# Mutational analysis of a minibinder against a Colletotrichum short-chain dehydrogenase

The target was a short-chain dehydrogenase from Colletotrichum.

Target sequence: MQEANVWLITGTISCIGAALMKQFAARGDKVIATGRNATMRLADKKSDAAVPFDINVTSPLADIKAQVREAIQIFGHIDFVVSNAGYSLLSSIEEAENLFGAMKVVQAVLPHFRERKSGTFGFIGAGFG

Starting binder sequence: QRLPDDVNIRAIDFDPRTGRATVVPIRRARYVVAISPRGAIEFRPQDSDADAERAIREARARGYRAPIVLDLGQ

Here is the predicted structure of the unmutated complex.
């Protein structure tokens, strides 16, 4: 049996993030759905395959690192980080600050990827230069 | 410096409207990542923390947004 991929998604409370949560869980993967107050706001979406987890990306990096260490333990590892904080539209200062916060989450996960020698982090519609 | 050859870490930008993906292999231990004034995310490798701090200041001066260091824990 193929081993399920484990996804950590930031900005899951948005409609794009919630759609990604459903898509990945529907194909047999595991999802850690993160955001501010995600545990409360996504309680009705919780399942064995889809676990809400609170990460406030405005927190200091050290706090985000501790939260990510806890999040990794939910399914034992993370294969993919998807950053969905609106930076792909680049339409406001709030969206730029959300990208900055999402990059803290990426920074917090990178040592885990390094230890596993594998990992992917992705952005929705940002445009690489 | 460079990551060992057996480390496979990637950054992907996916455009859901076209289905196209741009892939940036992460081969260095440190990058400054920032959004250009035109909205592109750029990854620029750095040799040291001091170089990264300088690159952040320069990026802000040139109108880049959200500059941050990605560091693989070297």

All structures and binding effects described here were predicted by a model, and experiments might show otherwise.

## The first strand and outlying positions

The first variant carried I12L. In the binder's first strand, Ile12 had packed against target Thr120 and formed backbone hydrogen bonds with target Phe121 and Phe123. Predicted affinity fell sharply. No reliable pose emerged, possibly because leucine lacks the β-branching that favors a strand.

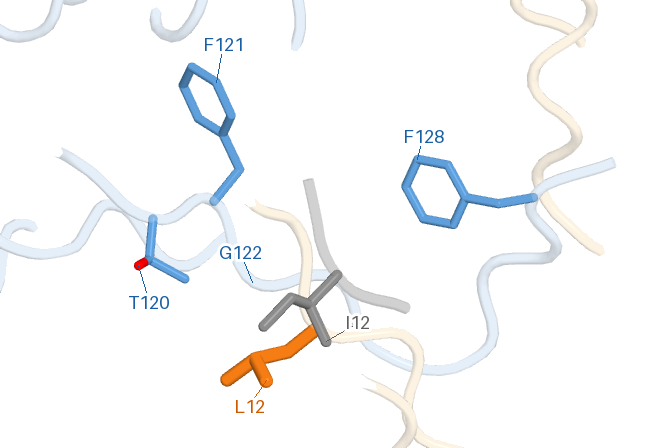
I12L beside target Thr120, Phe121 and Gly122, with the old side chain gray, the new one orange and target residues blue. Dashes in these pictures mark polar contacts in a single prediction; some don't hold up in repeat predictions, and the text doesn't count them.

R10F, A11Y and D13F placed aromatics along the same strand. Arg10 had hydrogen-bonded to target Gly119, Thr120 and Phe121, Ala11 had touched target Phe121 and Phe128, and Asp13 had bonded to the target backbone from Gly125 to Phe128. The variant was predicted to bind far worse and could not be placed with certainty. The rings may have crowded the paired strands.

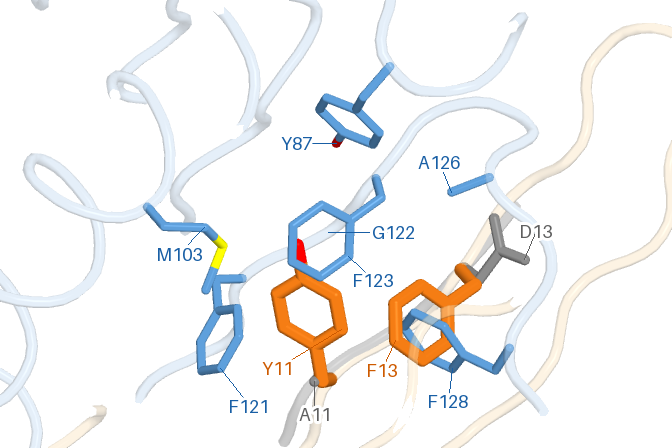
D13F and A11Y, overlaid on the earlier pose, near target Phe121, Phe123 and Phe128.

R10T replaced the side chain bonded to target Thr120, while E42N and V69I altered residues grazing target Gly129 and Gln107, respectively. Predicted binding was much weaker. Without a dependable pose, the cause remained unclear.

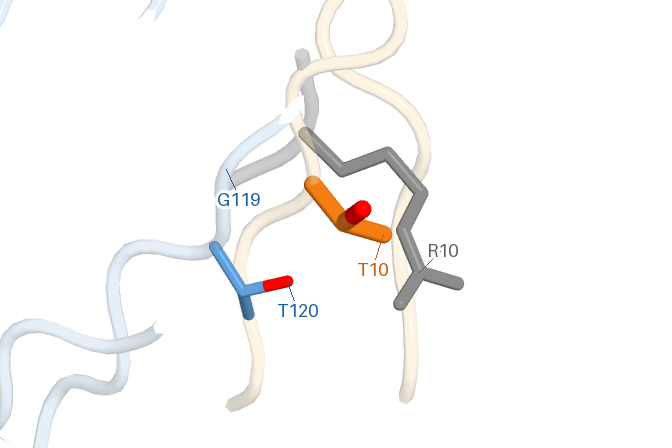
R10T beside target Gly119 and Thr120.

V7A and I12V shortened side chains resting on target Lys117 and Thr120, respectively. Predicted affinity dropped steeply, and the binding mode was unresolved. Lost packing at either site could have contributed.

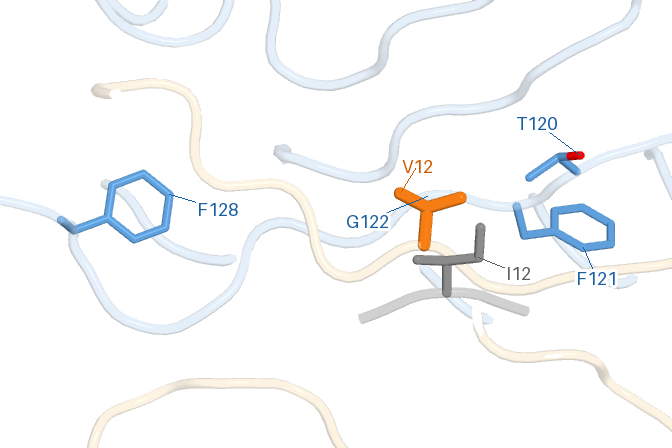
I12V near target Thr120, Phe121 and Gly122.

L70F enlarged a fifth-strand residue nestled among target Met103, Val106, Gln107, Leu110 and Phe121. This variant was predicted to bind worse, so the starting sequence remained the working design. No clear pose formed, perhaps because the ring did not fit the space leucine had filled.

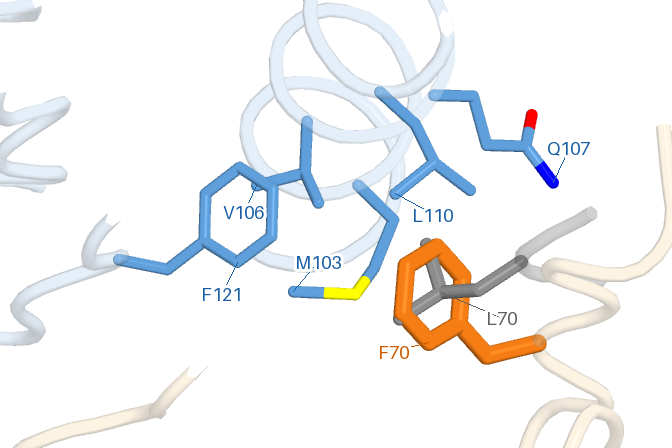
L70F among target Met103, Val106, Gln107, Leu110 and Phe121.

The next variant combined V7A and I12V, at the contacts with target Lys117 and Thr120, with D13L, which removed the aspartate bonded to the target's Gly125–Phe128 backbone. Predicted affinity rose, and this became the working design. In a shifted pose, binder Leu13 lay against target Phe123, Val12 kept its backbone bonds, and Ile9 gained target Leu110, Arg114 and Ser118. Binder residues 6 to 8 released target Lys117. Because V7A and I12V had fared badly as a pair, D13L made the difference in this background, plausibly by giving target Phe123 a nonpolar partner.

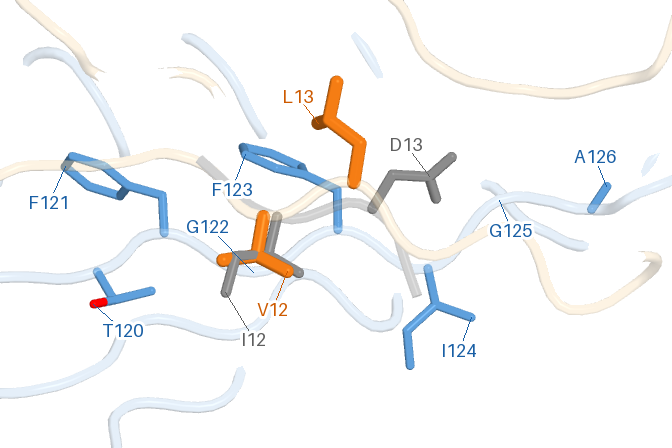
D13L and I12V along target Thr120 to Ala126, including Phe123.

## The helical face and the paired strands

V33N and L72V changed two nonpolar contacts. Binder Val33 had packed against target Leu99 and Met103, while Leu72 had touched target Leu110 and bonded through its backbone to target Arg114. The variant was predicted to bind far worse than the working design. The pose moved and neither new residue held a lasting contact, suggesting that the helical face needed hydrophobic bulk at one or both sites.

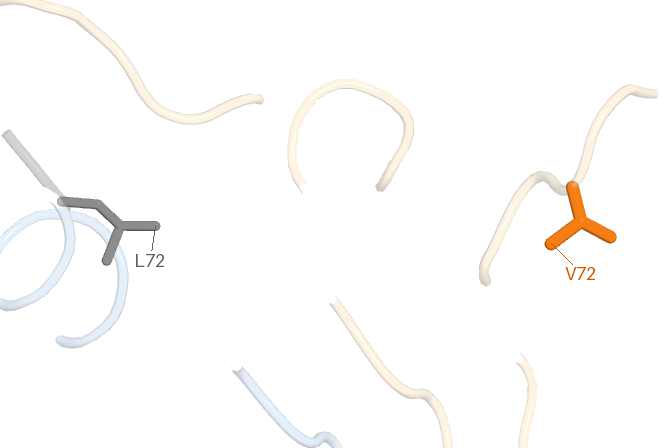
L72V, with the old binder overlaid on the new pose and no target residue close enough to draw.

L13A trimmed the leucine on target Phe123, and R38Y replaced a loop residue that brushed target Gly127 and Phe128. Predicted affinity fell. Binder Tyr38 found no stable partner, Ala13 scarcely reached target Phe123, and Ala11 lost that ring too, making reduced packing a likely cause.

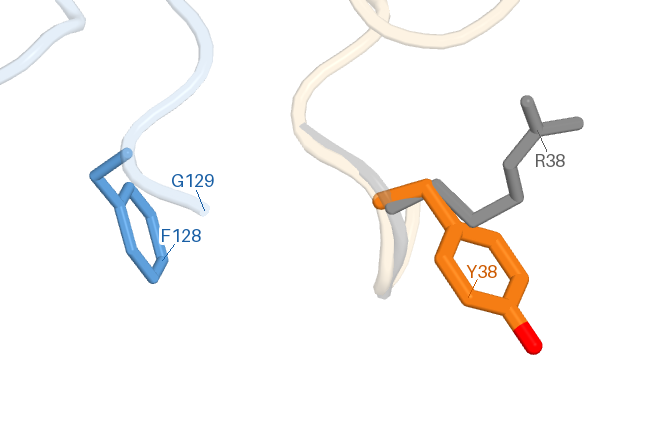
R38Y near target Phe128 and Gly129.

L13S altered the same contact with target Phe123, while R65G removed a loop arginine salt-bridged to target Glu95. The result was weaker predicted binding. Both new residues only skimmed their partners, and binder Ala11 again lost target Phe123. Either mutation could have been responsible.

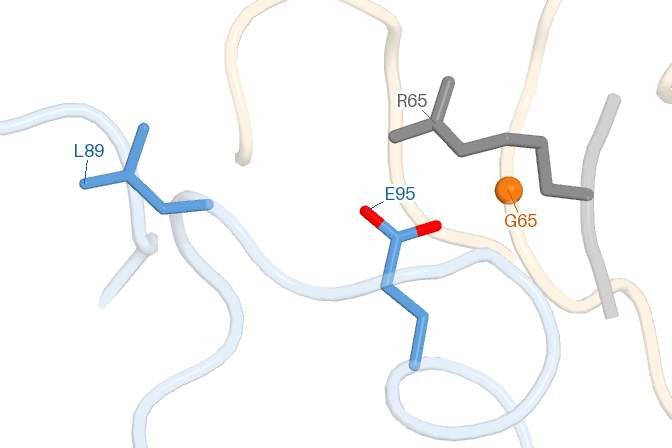
R65G near target Leu89 and Glu95.

N8L, V12D and I68F came together. Asn8 had paired its backbone with target Gly119, Val12 had done so with target Phe121 and Phe123, and Ile68 had rested on target Phe100 and Met103. Predicted affinity fell greatly, with no credible pose. Aspartate, a poor strand former, may have disturbed the pairing, although its effect was not isolated.

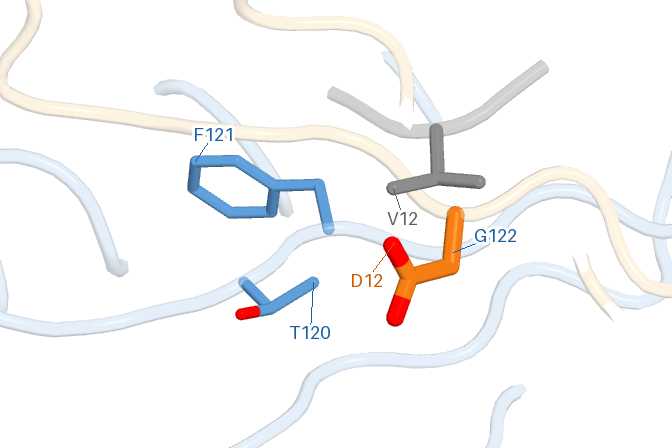
V12D beside target Thr120, Phe121 and Gly122.

I9V shortened a residue surrounded by target Leu110, Phe113, Arg114, Ser118 and Phe121, and A66L enlarged one touching target Ala96. The variant was predicted to bind worse. Binder Val9 kept only target Phe113 and Ser118, whereas Leu66 added target Glu95 and Leu99, the latter lost by binder Val33. The losses may have outweighed the added loop packing.

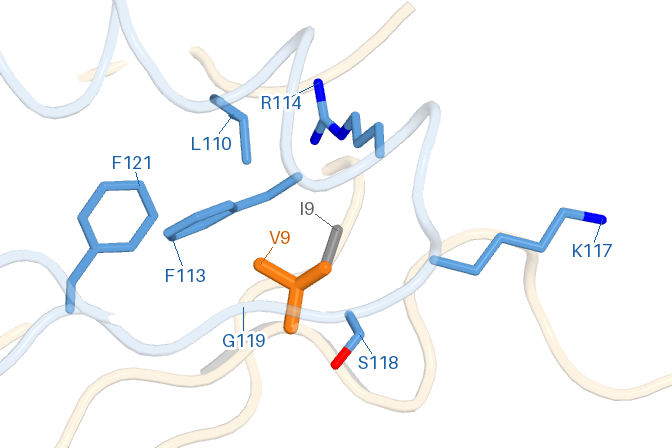
I9V among target Leu110, Phe113, Arg114, Ser118 and Phe121.

V12T and G39L affected backbone pairings, those of binder Val12 with target Phe121 and Phe123 and of binder Gly39 with target Ala126. A large fall in predicted affinity followed, and the binder had no well-defined placement. Threonine's polarity or leucine's bulk at a glycine site might explain it.

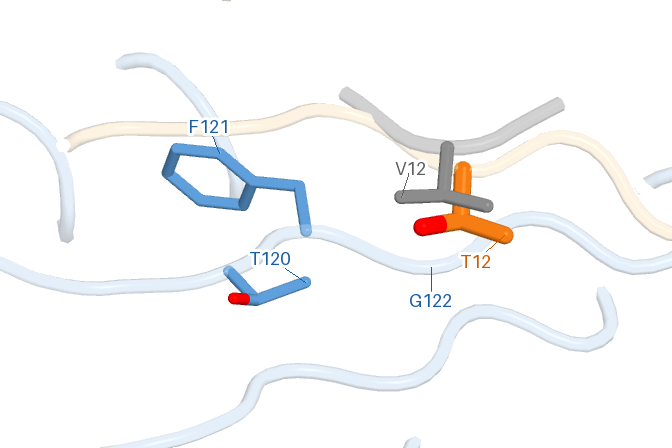
V12T beside target Thr120, Phe121 and Gly122.

V12I restored isoleucine opposite target Phe121 and Phe123, and A34G removed a third-strand methyl group from a residue grazing target Leu99. Predicted affinity declined, leaving the working design with only V7A, I12V and D13L. Binder Ile12 regained target Thr120 and Gly34 kept its faint contact, so the contacts did not explain the decline. Glycine may have loosened its strand.

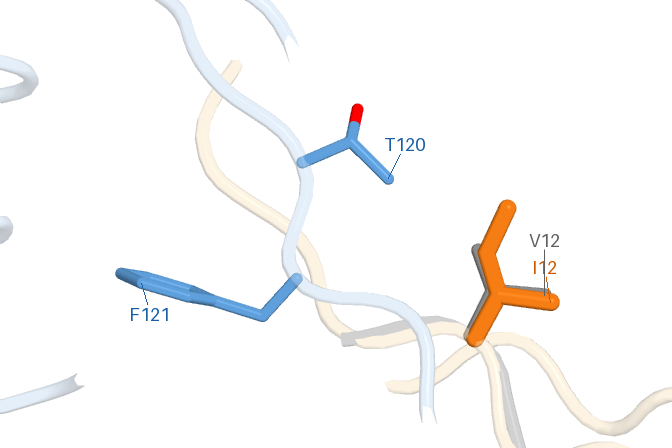
V12I beside target Thr120 and Phe121.

## The binder's loops and neighboring strands

R2E reversed the charge of a loop residue with no persistent target contact. The variant was predicted to bind better and became the working design. Binder Glu2 also lacked a steady partner, although Pro16 gained target Gly127 and Phe128. Longer-range attraction to the target's basic residues was a possible reason.

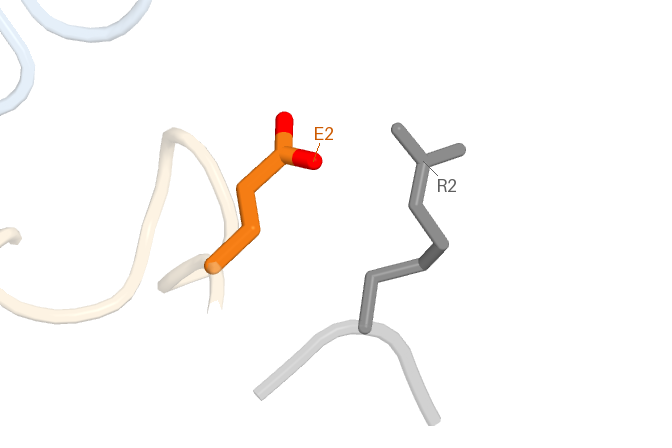
R2E, with the old binder overlaid on the new pose and no target residue within drawing range.

R28E reversed the charge of a loop arginine that lay against target Arg114 despite their like charges. Predicted affinity fell sharply, and the mutation was dropped. Binder Glu28 formed no lasting contact, and Ile9 lost target Phe121. Arginine's packing apparently mattered more than charge complementarity.

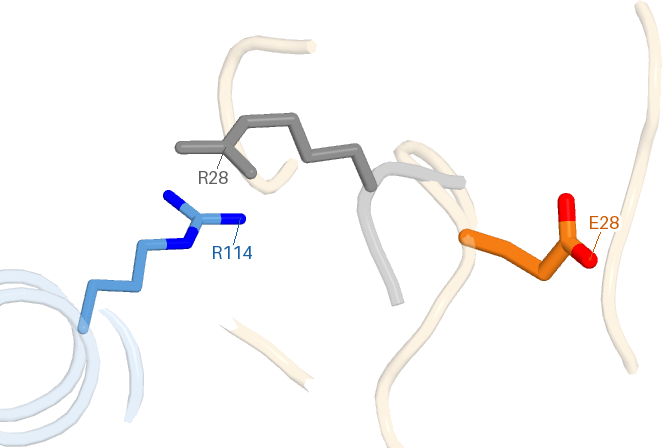
R28E beside target Arg114.

A21P changed a second-strand residue with no regular target partner, and I68V shortened one touching target Phe100 and Met103. Predicted binding improved, and both mutations were kept. Binder Pro21 remained unengaged, and Val68 retained only target Phe100. Binder Arg10 gained a hydrogen bond to target Thr120 and Phe14 reached target Ile124, but other contacts were lost, leaving no clear explanation.

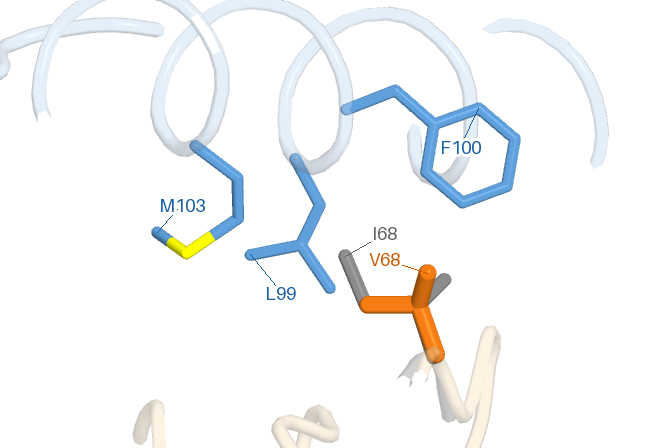
I68V near target Leu99, Phe100 and Met103.

I41V trimmed a fourth-strand residue contacting target Tyr87, Leu99 and Phe123, while G73R changed a loop residue with no stable contact. Predicted affinity rose, and both entered the working design. Binder Val41 kept target Leu99 and Phe123, Arg73 stayed free, and Phe14 lost target Ile124. These contacts did not account for the gain.

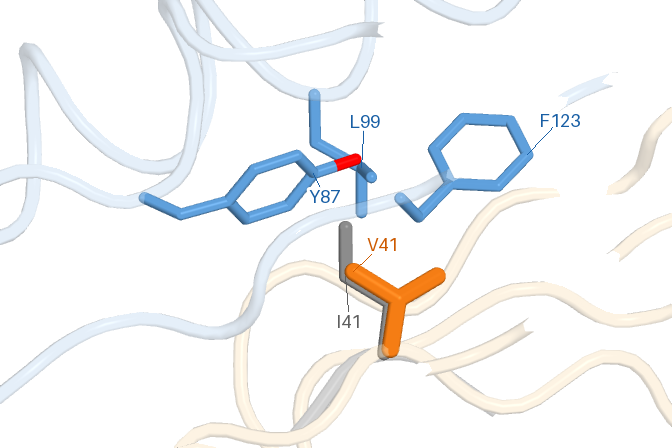
I41V among target Tyr87, Leu99 and Phe123.

R28G removed the side chain lying against target Arg114. The variant was predicted to bind far worse and was not retained. Binder Gly28 held no contact, Asp5 lost target Arg114, and Leu72 lost target Val106. Together with R28E, this suggested that the long arginine side chain helped seat the binder.

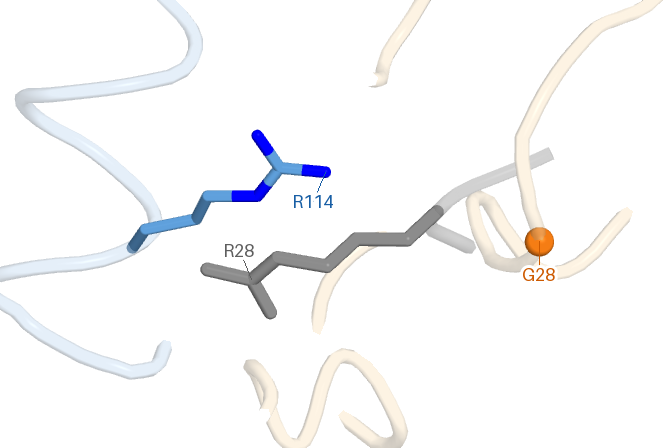
R28G beside target Arg114.

## The whole interface

The best design carried R2E, V7A, I12V, D13L, A21P, I41V, I68V and G73R, and was predicted to bind far better than the starting sequence.

Final binder sequence: QELPDDANIRAVLFDPRTGRPTVVPIRRARYVVAISPRGAVEFRPQDSDADAERAIREARARGYRAPVVLDLRQ

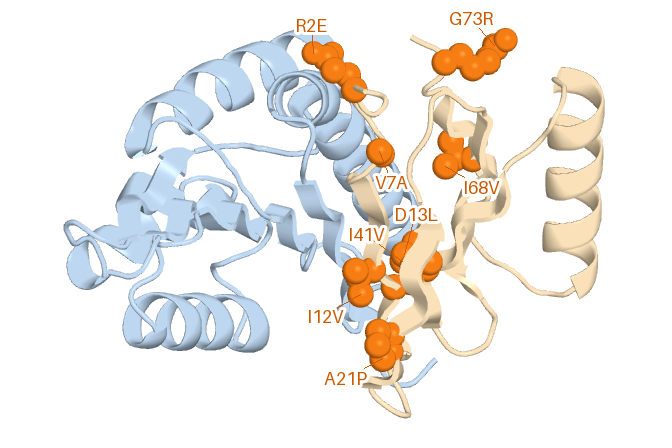
The final complex, with the target pale blue, the binder pale orange and side chains that differ from the start as orange spheres.

The predictions favored a binder whose residues 8, 10, 12 and 14 paired through their backbones with target Gly119 to Phe123. Along this stretch they favored leucine at 13 against target Phe123 and, less certainly, isoleucine at 9 and a nonpolar β-branched residue at 12. Aliphatic side chains at binder positions 33, 35, 41, 68, 70 and 72 covered the target's helical face. At the rim, binder Arg28 was strongly preferred beside target Arg114, while binder Glu2 and Arg65 formed salt bridges with target Lys117 and Glu95, respectively, in the final model.

The predictions disfavored leucine at 12 and phenylalanine at 70 in the starting design, and later glutamate or glycine at 28. Combined mutations also argued, less directly, against crowding the first strand with aromatics, placing polar residues at 12 or 33, enlarging Gly39, or shrinking the side chains at 9, 13 and 72.